# Reshaping a minibinder against an AsnC/Lrp ligand binding domain

The target was an AsnC/Lrp transcription regulator ligand binding domain-containing protein from Alphaproteobacteria.

Target sequence: MICDYVALLDARAVDRRTTVFVEISLSGQADETLAAFEREVSRIPDVLECHLMAGTADYLLKVAAADTDDFARIHRKYLATLPGVAQLQSSFALRTVFKTTALPL

Starting binder: SPAAKRAIRLAKRMLIDLSGQDILEARIELKEDKEENKVEAKLFLTIKVNGKPIRDTFIFPAPKN

Predicted structure:
């Protein structure tokens, strides 16, 4: 009984997955600037996806974090120091409604 | 509202977590969209990293409960 109670509390206290979408704008768009950014961002294990965008931001990153405190660590240590960064916008996903890898035919 | 207070709390927590950075400017905005029943807090920062200013924005949706 006691062991089960402790295990239940631990499981309920642990919210393991927060997805954060980060829009990044660089200060310049020279090929060397883009290459340096892409090289460094590819080395960050918490970054699951990195997309070159055609919109107002240059890149969109999908970042996995344990919680908001963990994201602050990732941001401070890795994201804010990426080469060429002029602007970041981080949007926390409240809930993942749907995810699939299948392409519609 | 309780949702707005939670969203502001998350934004303030992020600001505290980033207080070790060289912060030049900080501002918290609250946005309520009653038509879509949405509340979110935005933390706008300007931080200095390696001698250069970076505009840094965090968007926190409010958990409803």

All structures and outcomes here were computational predictions, and none was measured at the bench.

## The binder's helix and loops

The first design, Q21M, was predicted to bind more tightly than the starting binder and became the baseline. In a binder loop, both Gln21 and Met21 lay against target Arg76. The contact partner did not change, but nonpolar methionine may have better suited the hydrocarbon stem of arginine.

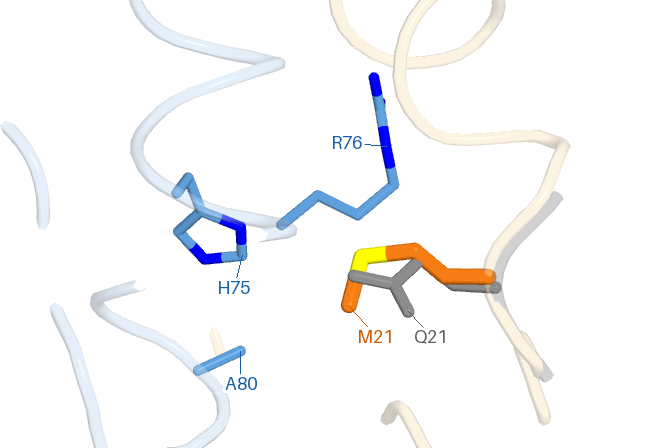
Q21M near target His75, Arg76 and Ala80, with the old side chain gray, the new one orange and target residues blue. These views use one predicted model apiece and draw its polar contacts as dashes; some don't hold up in repeat predictions, and the text doesn't count them.

P63R was predicted to be tolerated, without gain, so the baseline stood. Pro63, in the binder's tail, had rested on target Leu94, whereas arginine only grazed it. That contact seemed to contribute little.

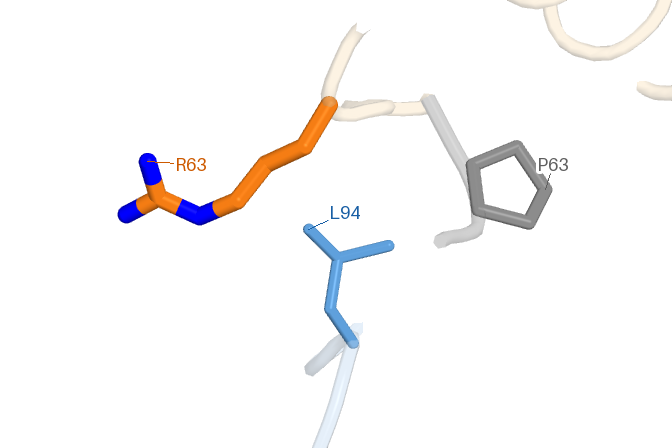
P63R near target Leu94, with the old binder laid onto the new pose.

D17N performed about like the baseline in silico and was not kept. On the binder's helix, Asp17 had sat close to the like-charged target Asp69. Neutral Asn17 hydrogen-bonded to Asp69 and retained the contacts with target Ala72 and Arg76. The chemistry looked more suitable, yet no benefit followed.

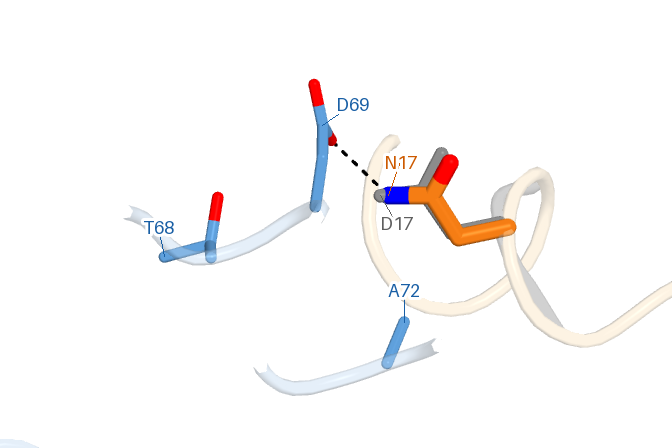
D17N beside target Thr68, Asp69 and Ala72.

## The pairing strand and the neighboring helix

D56E was predicted to bind more weakly and was dropped. Position 56 lay on the binder's third strand, which paired with a target strand. Like aspartate, glutamate hydrogen-bonded to target His75, and it also touched target Leu88, but binder Val49 lost target Thr81. The longer side chain may have nudged neighboring surfaces apart.

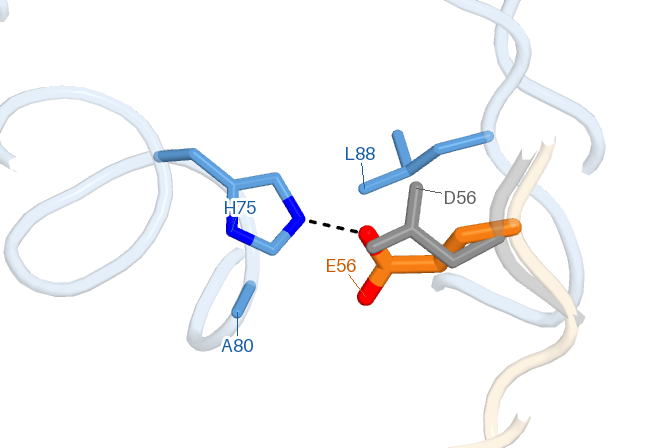
D56E with target His75, Ala80 and Leu88.

L18Y+K64N was predicted to be severely damaging and was discarded. Leu18, on the binder's helix, had packed against target Ala72, while Lys64 in the tail had no stable partner. The new complex could not be modelled reliably. Crowding by tyrosine was a plausible cause, though neither replacement was tested alone.

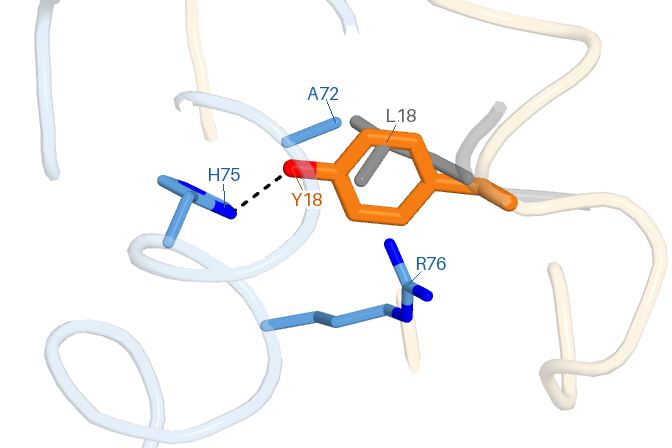
L18Y near target Ala72, His75 and Arg76.

D17E+I59M+K64E underperformed in silico and was set aside. Binder Glu17 preserved the like-charge pairing with target Asp69, and Glu64 found no steady partner. On the pairing strand, Met59 still touched target Gln89 and bonded to the Ser90 backbone, but lacked Ile59's backbone hydrogen bond to Phe92. Binder Pro63 also left target Leu94. The end of the pairing may have frayed, although no single replacement could be blamed.

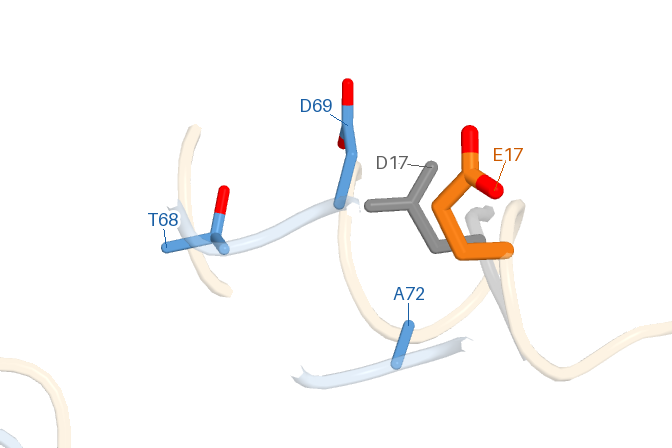
D17E beside target Thr68, Asp69 and Ala72.

F58A was predicted to bind far more weakly and was rejected. From the pairing strand, Phe58 had nestled against target Phe71, His75 and Ser90. With only alanine's methyl group there, no dependable binding arrangement emerged, suggesting that the ring anchored the interface.

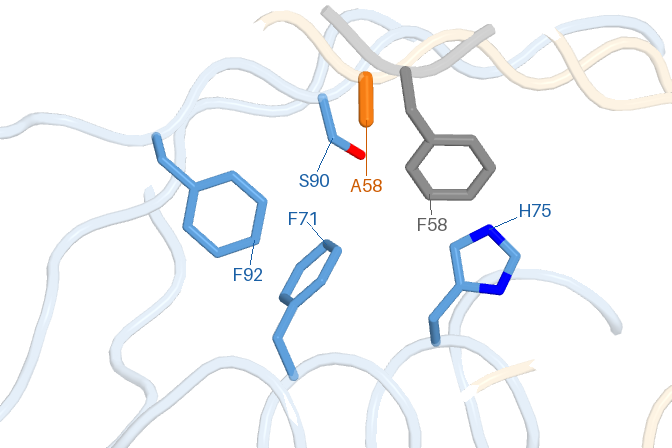
F58A among target Phe71, His75, Ser90 and Phe92.

## The helix facing target Thr68 and Asp69

L10Q+D17N+A62E outperformed the baseline in silico, and all three replacements were carried forward. Binder Leu10 had made no lasting target contact, whereas Gln10 hydrogen-bonded to Thr68, which binder Met14 no longer touched. Asn17 again traded repulsion for a hydrogen bond to target Asp69. In the tail, Glu62 merely brushed target Leu94, as alanine had. The new polar contacts may have helped together, since D17N alone had not been enough.

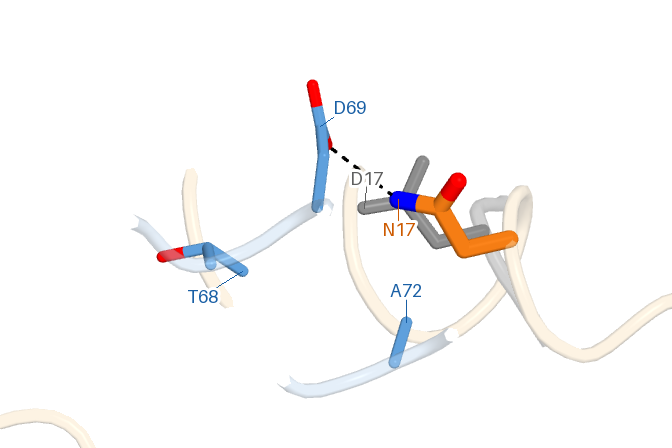
D17N with target Thr68, Asp69 and Ala72.

Q10M+K38S+P63S left predicted binding essentially unchanged and was not adopted. Binder Met10 substituted packing for the hydrogen bond to target Thr68. In the loops, Ser38 lost lysine's faint contact with target Leu94, and Ser63 only skimmed that residue where proline had packed. Binder Arg13 also lost packing against target Asp69. The hydrogen bond at position 10 thus appeared dispensable, at least in this combination.

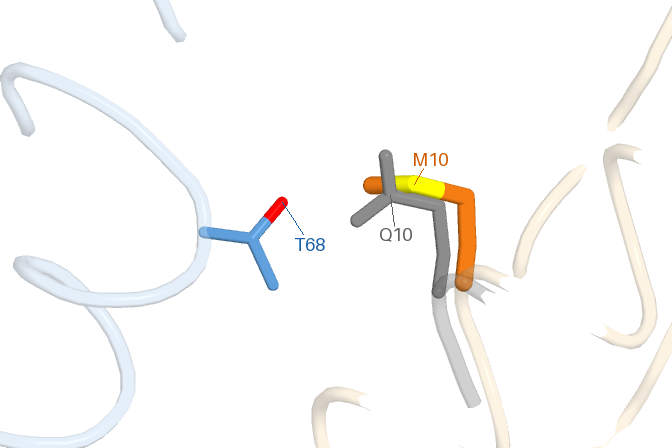
Q10M next to target Thr68.

## The binder's sheet

I47L was predicted to be neutral, leaving the baseline in place. On the binder's second strand, Ile47 had lightly touched target His75 and Ala80, and leucine grazed only His75. Exchanging similar side chains at so marginal a contact probably changed little.

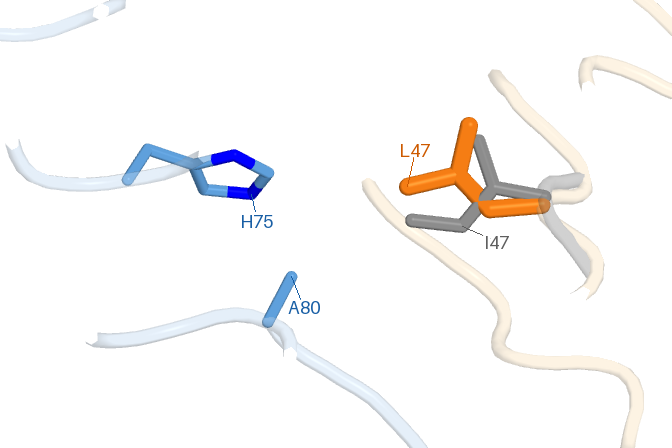
I47L near target His75 and Ala80.

T57F was predicted to be tolerated but offered no advantage and was not retained. Binder Phe57 kept threonine's backbone hydrogen bonds to target Leu88 and Ser90 and its packing on Gln89. It added contact with target Gln87, while binder Arg13 lost packing on Asp69. This strand position seemed to work mainly through its backbone.

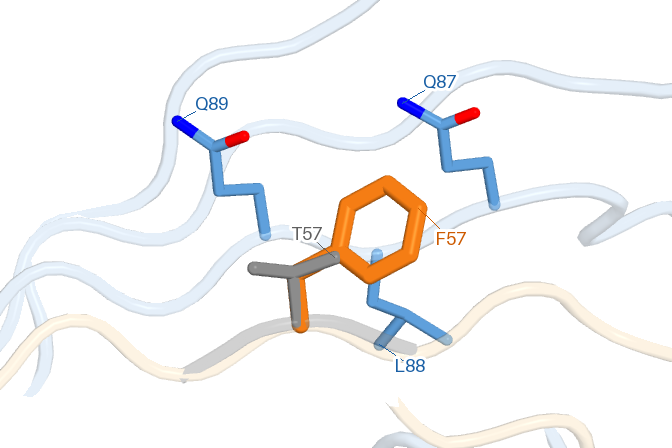
T57F over target Gln87, Leu88 and Gln89.

## The face toward target Ala72, His75 and Arg76

M21D+I54F underperformed badly in silico and was abandoned. Binder Asp21 scarcely reached target Arg76, so an opposite charge did not replace methionine's packing. On the pairing strand, Phe54 extended isoleucine's contact with target Val85 to Ala86 and Leu88. Binder Met14 regained target Thr68, but Leu18 lost Ala72. Either the lost packing or the added bulk could have unsettled the helix.

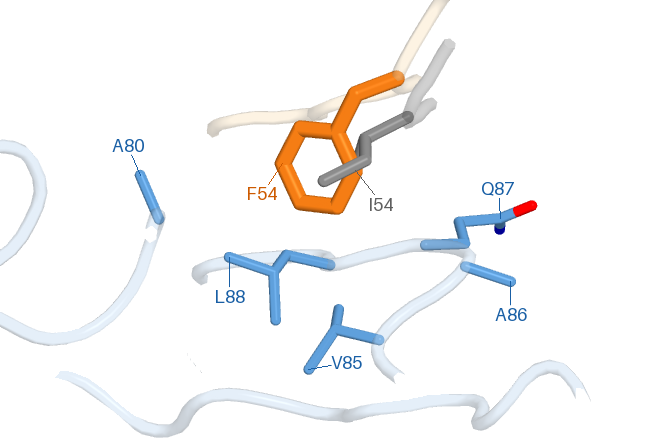
I54F among target Ala80, Val85, Ala86, Gln87 and Leu88.

L18D was predicted to be damaging, and the baseline stayed. Binder Leu18 had packed on target Ala72, but aspartate only brushed Ala72, His75 and Arg76. Binder Met14 exchanged target Phe92 for Thr68, Phe71 and His75, suggesting a shifted helix. Together with the tyrosine design, this hinted that the site suited a medium-sized nonpolar residue.

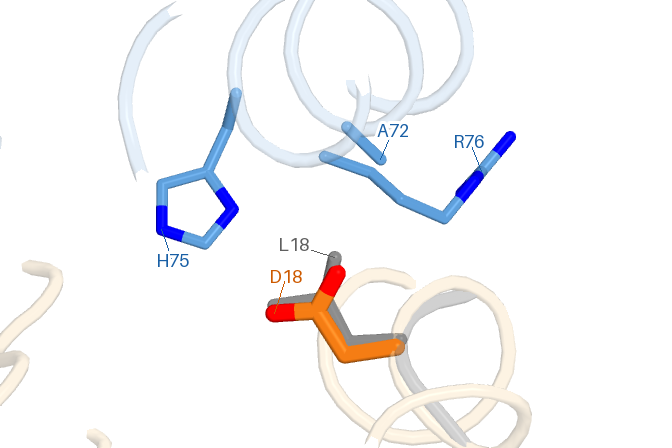
L18D near target Ala72, His75 and Arg76.

D56N+T57I+F60H was predicted to bind much more weakly and was not kept. All three positions lay on the pairing strand: Asp56 had hydrogen-bonded to target His75, Thr57 had paired with Leu88 and Ser90, and Phe60 had packed on Phe92. The new design had no trustworthy modelled arrangement. A more polar ring against Phe92 might have hurt, but the effects could not be separated.

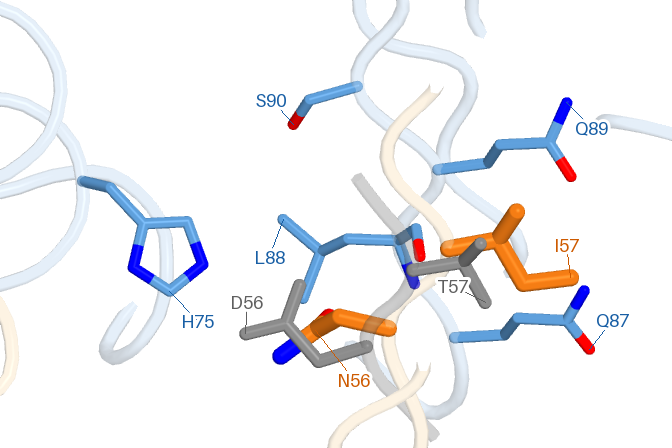
T57I and D56N laid onto the earlier design's pose, near target His75, Gln87, Leu88, Gln89 and Ser90.

K38V+D56S was predicted to be advantageous and became the baseline. Binder Val38 gave up lysine's slight contact with target Leu94. Ser56 kept the hydrogen bond to target His75 without aspartate's packing, and binder Val49 and Ile54 gained contact with target Ala80. Meanwhile, binder Pro61 lost target Phe92, and Pro63 lost Leu94. A smaller residue at 56 may have let the sheet settle closer, consistent with the glutamate result, though serine was never tested alone.

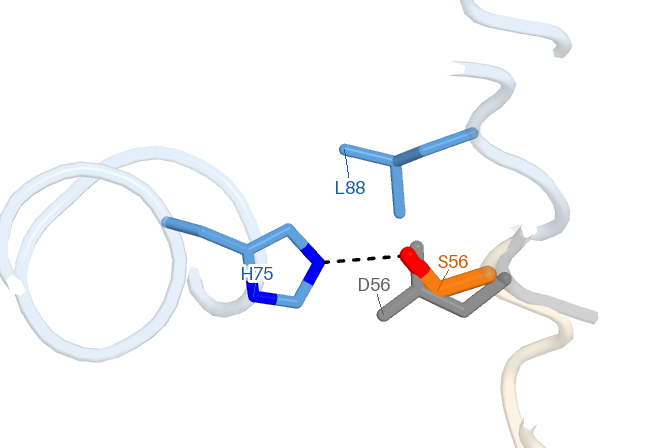
D56S with target His75 and Leu88.

G20S made no clear difference in silico and was left out. Gly20, in the loop after the binder's helix, had no steady target contact, and serine just grazed target Arg76. Binder Pro63 regained target Leu94, again suggesting that this contact mattered little.

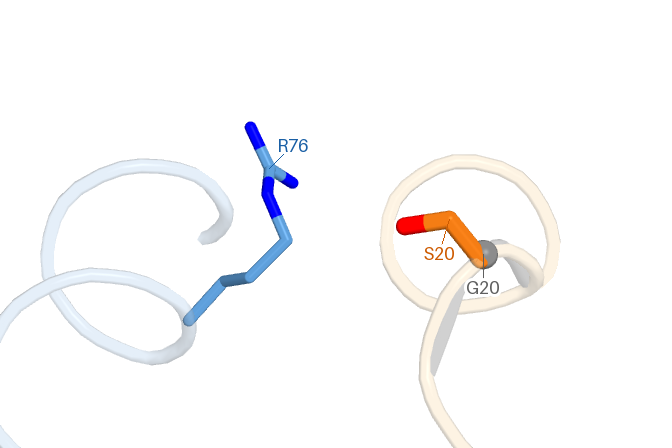
G20S beside target Arg76.

## The whole interface

The best design carried L10Q+D17N+Q21M+K38V+D56S+A62E. It was predicted to bind far more tightly than the starting binder, and its interface was modelled with confidence.

Final binder: SPAAKRAIRQAKRMLINLSGMDILEARIELKEDKEENVVEAKLFLTIKVNGKPIRSTFIFPEPKN

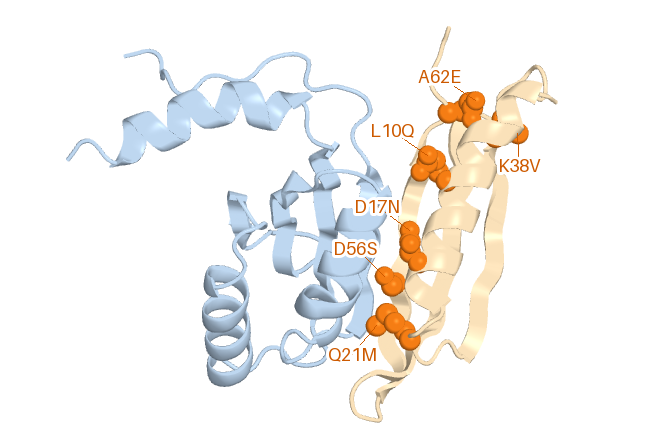
The final complex, with the target pale blue, the binder pale orange and side chains differing from the start as orange spheres.

The predictions favored a binder strand whose backbone, at positions 55, 57 and 59, paired with target Ala86, Leu88, Ser90 and Phe92. Phe58 was the best-supported anchor, filling the site by target Phe71 and His75. Beside it, the best design placed Phe60 on target Phe92 and a small hydrogen-bonding Ser56 at His75, with nonpolar Val49 and Ile54 against Ala80.

On the helix side, the predictions favored medium-sized nonpolar residues: Leu18 on target Ala72 and Met21 on Arg76, with Met14 retained against Ala72 and Phe92. Polar partners faced target Asp69, namely a salt bridge from Arg13 and a hydrogen bond from Asn17, though the latter appeared in an improved design only alongside other replacements. Position 10, facing target Thr68, appeared to accept glutamine or methionine, and positions 20, 47, 57 and 63 tolerated change without benefit.

The predictions argued against removing the ring at 58, placing an acid at 18 or lengthening the acid at 56. From combined replacements only, they also cautioned against large rings at 18 or 54, aspartate at 21 and changes that loosened the strand near target Phe92.